# Side-chain chemistry of a minibinder against a DUF1493 protein

How does a protein grip a surface that is comfortable in water? The site considered here, on a DUF1493 family protein from Luteolibacter, mixes carboxylates and glycine-rich loops with a few aliphatic side chains. Covering it displaces water from polar groups, a cost that new interactions must repay.

Target sequence: MKLSEVTRFVAGEIGCDPSKLTPATRLLEDLGIDGDDAAELMESFAFRFAVDLTGYDHRRHFGPEAGWSPVVIHPSAPLIPITIIRLAEAAETGHWVT

Starting binder, a helical protein of 81 residues: SGKLSPEFIEAFAKFVNIIEKFTNSKNIIKIAKTLRKLLKENDPEGLLNYIEESGEKYPEDAKAIRYFDNAFMRLMRRYGQ

Folding the sequences together gives this model.
Amino acid sequence: MKLSEVTRFVAGEIGCDPSKLTPATRLLEDLGIDGDDAAELMESFAFRFAVDLTGYDHRRHFGPEAGWSPVVIHPSAPLIPITIIRLAEAAETGHWVT
Amino acid sequence: SGKLSPEFIEAFAKFVNIIEKFTNSKNIIKIAKTLRKLLKENDPEGLLNYIEESGEKYPEDAKAIRYFDNAFMRLMRRYGQ
């Protein structure tokens, strides 16, 4: 139930046919949603589906909007994908799960 | 005068290709093809102007065109120095 609604939400955000999206589709890696666009999408998602984003860390999932951090060396760890099914699970429970 | 870095061109072209792959809009497909042509011209002002003009011309596609604009600005910040 929530999977279909979340799929349609994402499709509407990017202007695509929902049939082109699957539960495994990744927001950044497959759809190119990044930076402030990704932050706005996550906020709209949370508002629409009544999801508490406590614990959500944007930098674990998406690239920076600007590139300078002279004081702290950021480890070059791979980003953790956010999939449509991950969003649907959060919509079902009302909580972001890290 | 470094207008567009090779890193910007590669990343922006990849983004344009992704949007074209998923879009259900004939206007966005046309815009994507023109953006790839303009990337070869290495003219960031012309590229940005085309994106803005497209948003005025195709209000029904404004959200998708905003994605192009935001990607342009983001990738310029990442690779345009």

All structures and outcomes are computed rather than measured, with each binding change reflecting how a structure prediction model rates that variant's interface. Every substitution is in the binder, and each mutant is compared with the reference, the best design so far.

## p.Arg66His and p.Arg74Lys

This pair is predicted to destabilize the complex greatly. His66 loses arginine's faint contact with target Glu40, while Lys74 keeps the salt bridge to target Asp37 and adds one to Asp34. The binder shifts, however, losing contacts with target Glu13, Lys20 and Gly32, which may outweigh the new bridge. The two effects cannot be separated here.

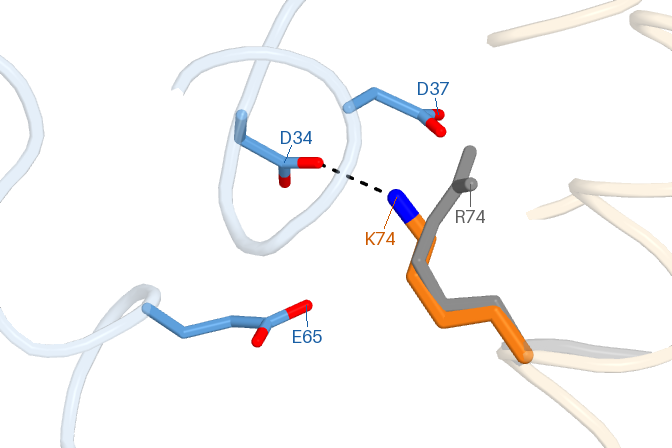
p.Arg74Lys near target Asp34, Asp37 and Glu65 (blue), with the old side chain gray, the new one orange and the old binder overlaid on the new pose. Throughout, dashed lines are the polar contacts of just the one model drawn; the description keeps to bonds found in a majority of the models.

## p.Tyr67Arg

The calculation strongly favors p.Tyr67Arg, and this mutant becomes the reference. On binder helix 4, arginine rests against target Ile14 as tyrosine does, and also hydrogen-bonds to the backbone of target Leu31. A hydrocarbon stem ending in hydrogen-bond donors plausibly suits this mixed surface, even though binder Arg74 loses its bridge to target Asp37.

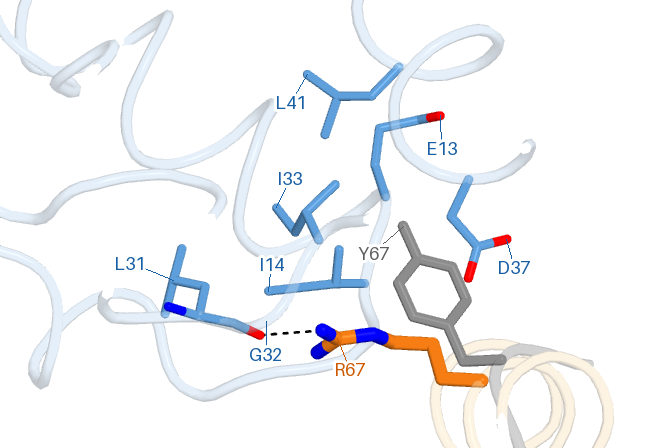
p.Tyr67Arg among target Ile14, Leu31, Gly32 and Asp37.

## p.Asn24Phe

Phenylalanine at loop position 24 is strongly disfavored. The ring retains asparagine's contact with target Asp17 and adds Cys16, so lost packing is no explanation. A large nonpolar group may simply be a poor neighbor for a carboxylate.

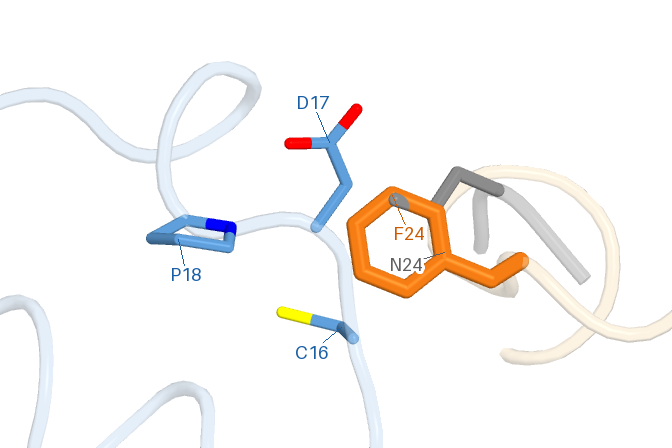
p.Asn24Phe beside target Cys16, Asp17 and Pro18.

## p.Ala64Ile

This helix 4 substitution is predicted to destabilize the complex. Alanine only grazes target Ile14 and Gly15, whereas isoleucine packs against Ile14. Although some contacts form elsewhere, binder Arg67 comes off Ile14 and hydrogen bonds to target Asp17 and Lys20 disappear, suggesting that the added bulk displaces useful interactions.

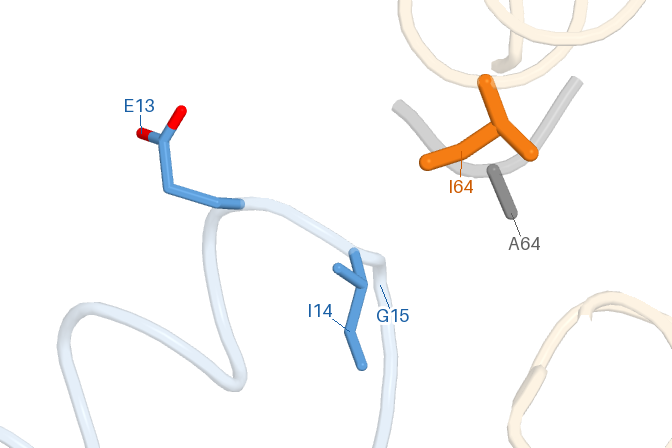
p.Ala64Ile facing target Glu13, Ile14 and Gly15.

## p.Lys57Glu

Reversing the charge at position 57, on helix 3, is disfavored. Neither lysine nor glutamate makes lasting contact with the target, and binder Lys63 even gains packing against target Glu13. The contacts leave this result unexplained.

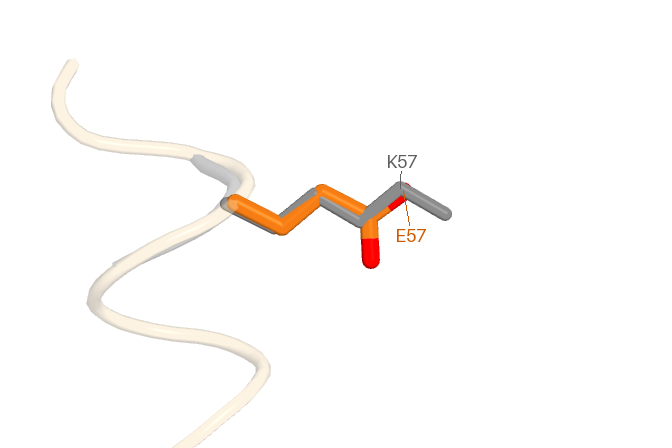
p.Lys57Glu, with the old binder overlaid on the new pose and no target residue near enough to draw.

## p.Arg74Lys

Alone, p.Arg74Lys leaves predicted stability about the same. Packing against target Asp34 becomes a salt bridge, while binder Lys21 loses its hydrogen bond to target Lys20. This tolerance casts suspicion on His66 in the first mutant, although that comparison uses a different reference.

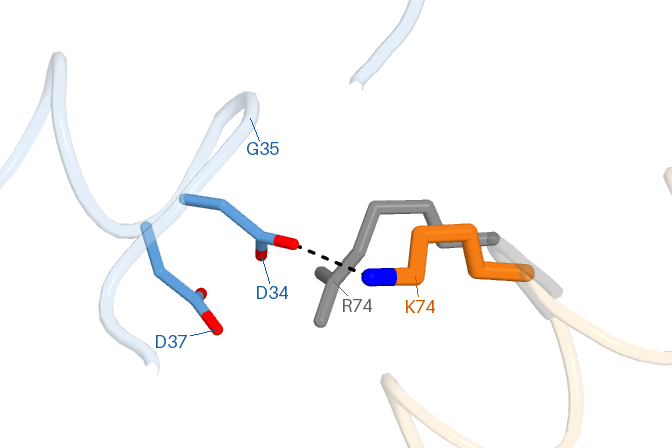
p.Arg74Lys beside target Asp34, Gly35 and Asp37.

## p.Lys63Arg and p.Arg78Ser

Together, these helix 4 substitutions are strongly disfavored. Arg63 turns lysine's glancing contact with target Glu13 into a salt bridge, but Ser78 gives up the bridge to target Asp34. Binder Phe22 and Asn24 also let go of target Asp17. The losses may dominate, though neither substitution can be blamed individually.

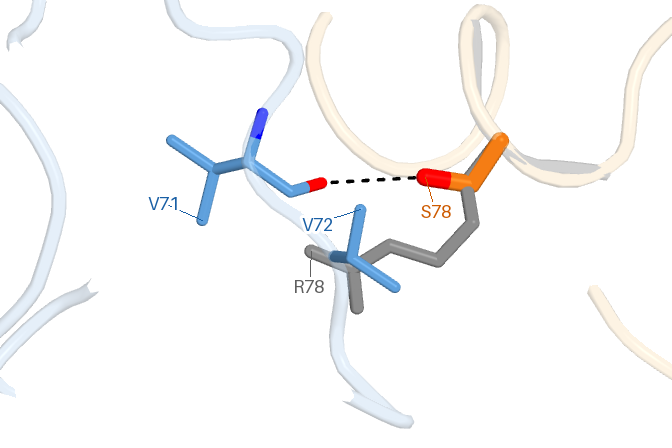
p.Arg78Ser with target Val71 and Val72, the old binder overlaid on the new pose.

## p.Ile18Val

The calculation is essentially indifferent to p.Ile18Val on helix 1. Both branched, nonpolar side chains lie against target Leu31, so isoleucine's extra carbon appears dispensable.

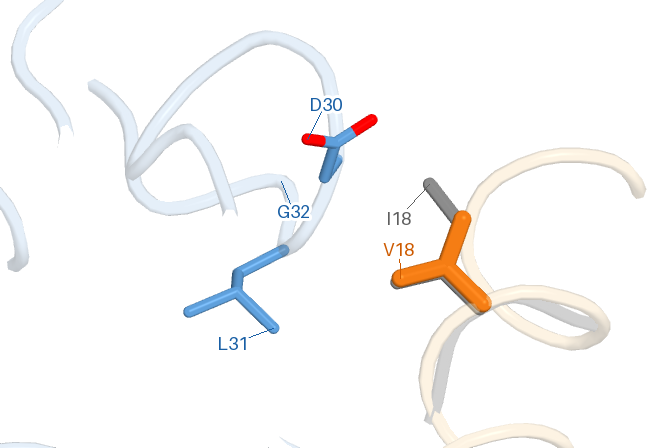
p.Ile18Val near target Asp30, Leu31 and Gly32.

## p.Lys63Gly

Glycine at position 63 is predicted to destabilize the complex markedly. Lysine only brushes target Gly12 through Gly15, and losing so little contact hardly explains the effect. Glycine may loosen helix 4, and it also removes a positive charge near target Glu13.

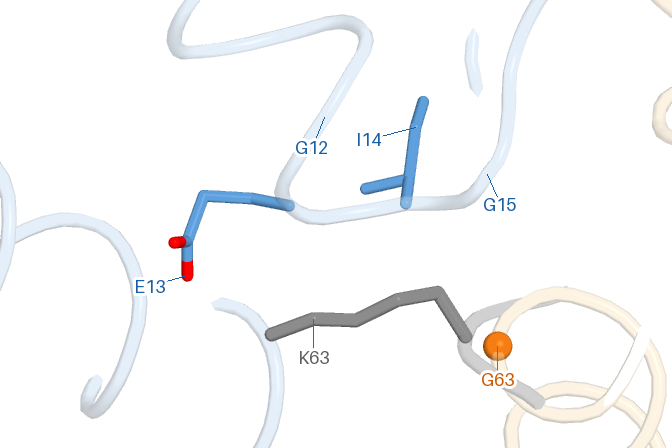
p.Lys63Gly opposite target Gly12, Glu13, Ile14 and Gly15.

## p.Arg67His

The calculation strongly disfavors histidine at position 67. It still packs against target Ile14 and makes new hydrogen bonds to target Asp37 and the Glu13 backbone, but the bond to the Leu31 backbone is gone. Reaching that particular partner seems to matter more than finding others.

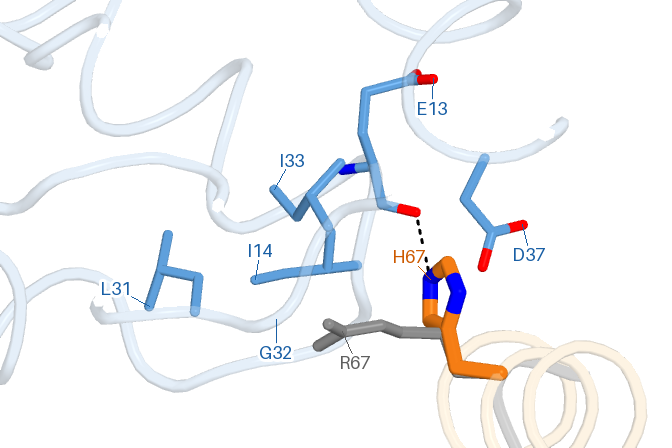
p.Arg67His among target Glu13, Ile14, Leu31 and Asp37.

## p.Ala64Lys and p.Arg74Met

This double mutant is heavily disfavored. In the reference, Ala64 sits close to target Ile14 and Gly15, and Arg74 lies against target Asp34. The mutant cannot be placed reliably on the target, so crowding at 64 and lost charge at 74 remain conjectures.

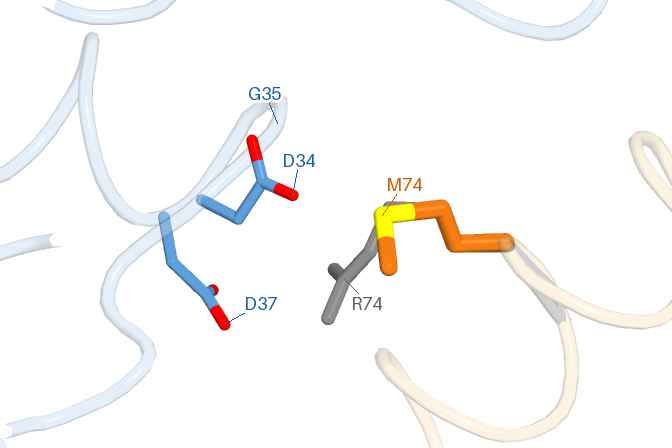
p.Arg74Met near target Asp34, Gly35 and Asp37, with the mutant overlaid on the reference pose.

## p.Arg67Met

A large destabilization is predicted for p.Arg67Met. Methionine preserves packing against target Ile14, but its side chain cannot donate a hydrogen bond to the Leu31 backbone. The binder shifts and loses its backbone bond to target Asp17. Arginine's nonpolar stem thus seems to be only part of its value.

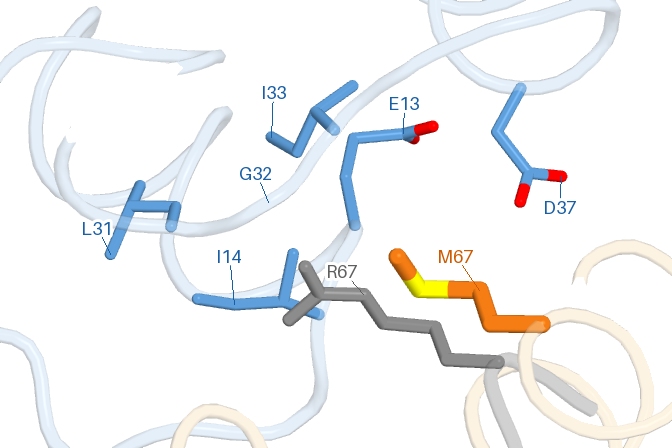
p.Arg67Met near target Ile14, Leu31 and Gly32.

## p.Ala64Val

Valine at position 64 is disfavored by the calculation. Like alanine, it only skims target Ile14 and Gly15, yet contacts rearrange elsewhere, and binder Phe22 and Asn24 release target Asp17. Valine and isoleucine are both larger than alanine and β-branched, so either bulk or poorer helix formation could be responsible.

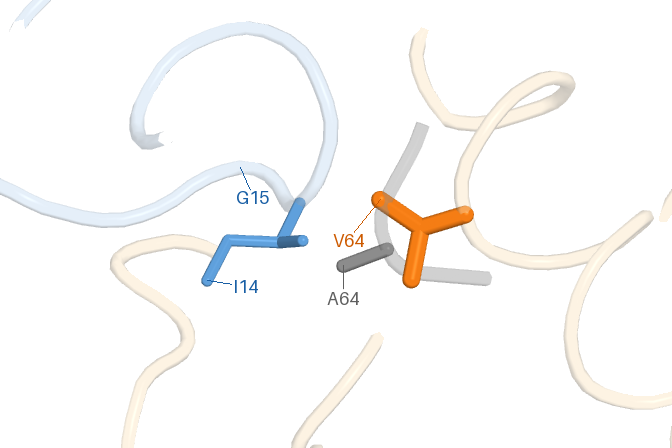
p.Ala64Val beside target Ile14 and Gly15.

## p.Asn24Tyr

This loop substitution is predicted to destabilize the complex substantially. Tyrosine extends asparagine's packing from target Asp17 to Cys16, but binder Phe22 loses its backbone bond to Asp17. New salt bridges from helix 4 apparently do not compensate. With or without a hydroxyl, an aromatic ring seems ill suited here.

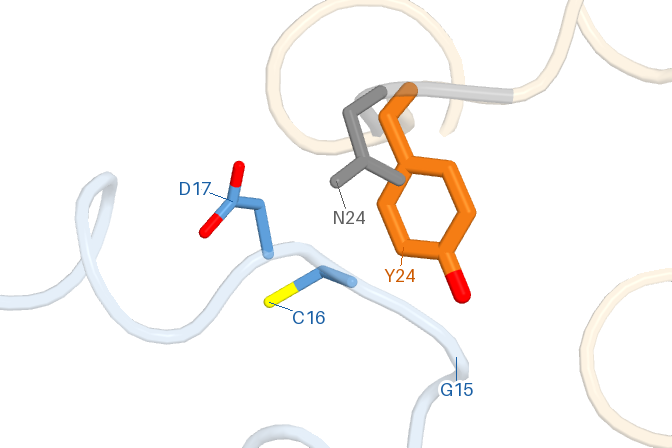
p.Asn24Tyr against target Gly15, Cys16 and Asp17.

## p.Phe15Leu and p.Asn70Arg

This pair is predicted to stabilize the complex, and both substitutions join Arg67 in the new reference. On helix 1, Leu15 trades phenylalanine's packing against target Gly32 for a light touch on Leu31 and Gly32.

On helix 4, Arg70 replaces asparagine's hydrogen bond to target Asp37 with salt bridges to Asp37 and Glu40, and lies against Asp36. Binder Arg67 also gains a hydrogen bond to the target Gly32 backbone. Charge pairing is an attractive explanation, but neither substitution is tested alone.

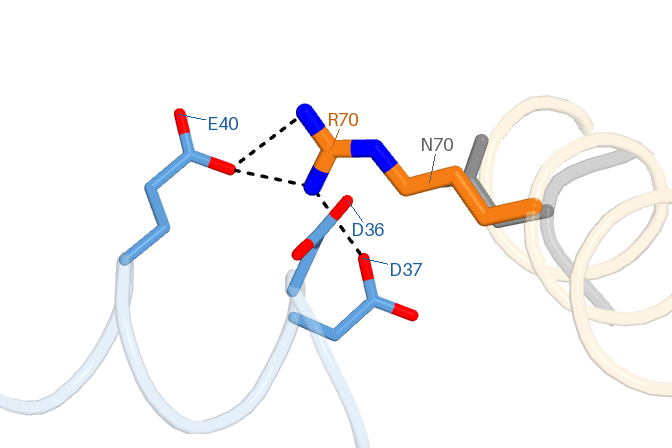
p.Asn70Arg facing target Asp36, Asp37 and Glu40.

## p.Arg77His

Predicted stability hardly changes with p.Arg77His. A marginal contact with target Gly67 gives way to an equally marginal one with Trp68, as expected for a helix 4 position on the rim of the interface.

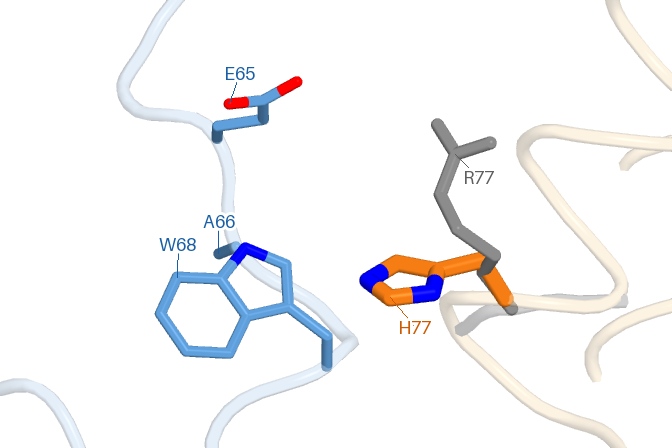
p.Arg77His near target Glu65, Ala66 and Trp68.

## p.Ile18Glu and p.Phe22Leu

The calculation strongly disfavors this helix 1 pair. The binder adopts a different pose, and neither position still packs against target Leu31. Glu18 merely grazes target Asp30, a like charge. Leu22 contacts target Cys16, Lys20 and Leu21 but lacks the backbone bond to Asp17. Disruption of the nonpolar patch is a likely cause, with each substitution's share unknown.

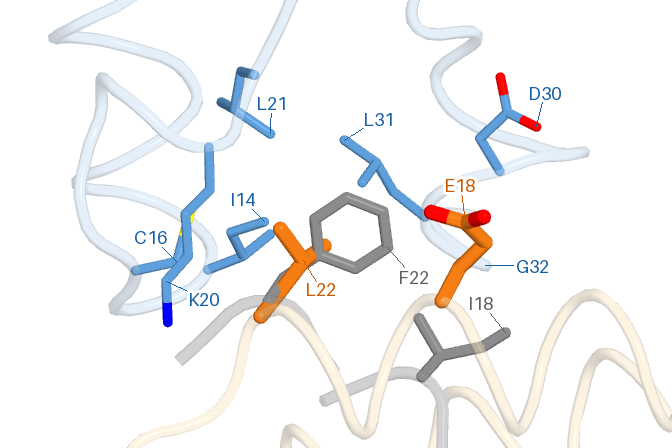
p.Ile18Glu and p.Phe22Leu with target Cys16, Lys20, Leu21, Asp30 and Leu31.

## p.Arg77Gly

Glycine at position 77 is roughly neutral in the calculation. The faint contact with target Gly67 vanishes, and binder Arg74 gains a salt bridge to target Asp34. Compare position 63: the cost of glycine appears to vary even within one helix.

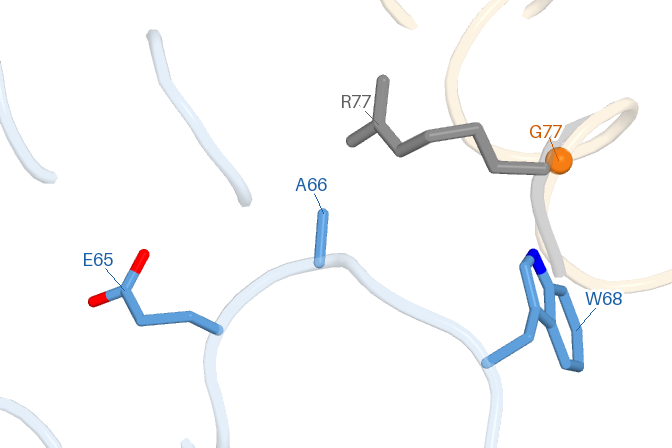
p.Arg77Gly near target Glu65, Ala66 and Trp68.

## p.Arg67Ala and p.Leu75Ala

These two truncations are predicted to destabilize the complex severely, and no reliable bound arrangement emerges. They remove the arginine that engages target Ile14, Leu31 and Gly32, along with a leucine that only brushes target Ala66. The other position 67 mutants point toward the arginine, but Leu75 may also contribute.

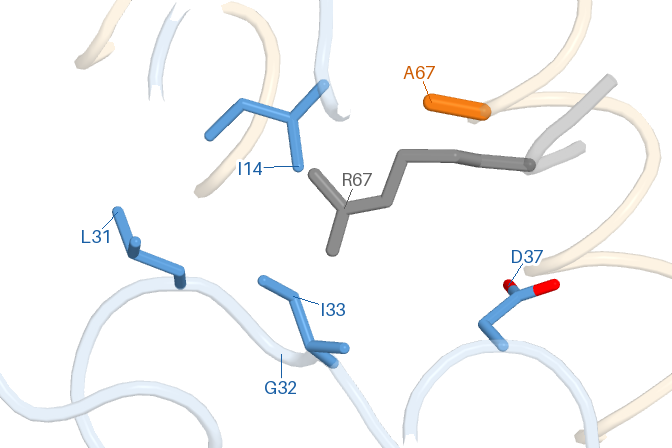
p.Arg67Ala with target Ile14, Leu31, Gly32 and Asp37.

## What this target wants from a binder

The best design carries p.Phe15Leu, p.Tyr67Arg and p.Asn70Arg. It is strongly favored over the starting binder, and its interface is predicted with confidence.

Final sequence: SGKLSPEFIEAFAKLVNIIEKFTNSKNIIKIAKTLRKLLKENDPEGLLNYIEESGEKYPEDAKAIRRFDRAFMRLMRRYGQ

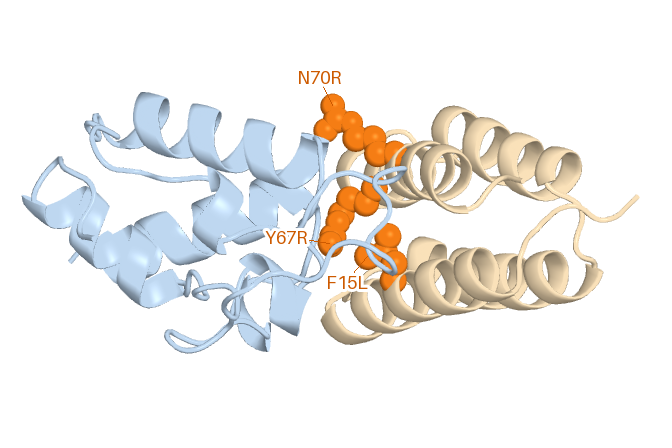
The final complex, with the target pale blue, the binder pale orange and the side chains that differ from the start as orange spheres.

The predictions favor a positively charged face on helix 4. The clearest preference is arginine at 67, which lies against target Ile14 while reaching the backbone of Leu31 and Gly32. Arg70, favored together with Leu15, pairs with target Asp37 and Glu40. In the final model, binder Lys63 and Arg66 bridge to target Glu13 and Glu40 respectively, and binder Arg78 rests on target Ala66. Position 74 accepts arginine or lysine, while 77 tolerates even histidine or glycine.

On helix 1, the predictions favor nonpolar cover for target Leu21 and Leu31, supplied by binder Phe22 and isoleucine or valine at 18. They also favor keeping alanine at 64 and asparagine at 24.

Single substitutions argue against aromatic rings at 24, glutamate at 57, glycine at 63, β-branched residues at 64, and tyrosine, histidine or methionine at 67. The case against glutamate at 18, or against replacing Phe22, Arg66 or Arg78, is less certain because it rests on double mutants.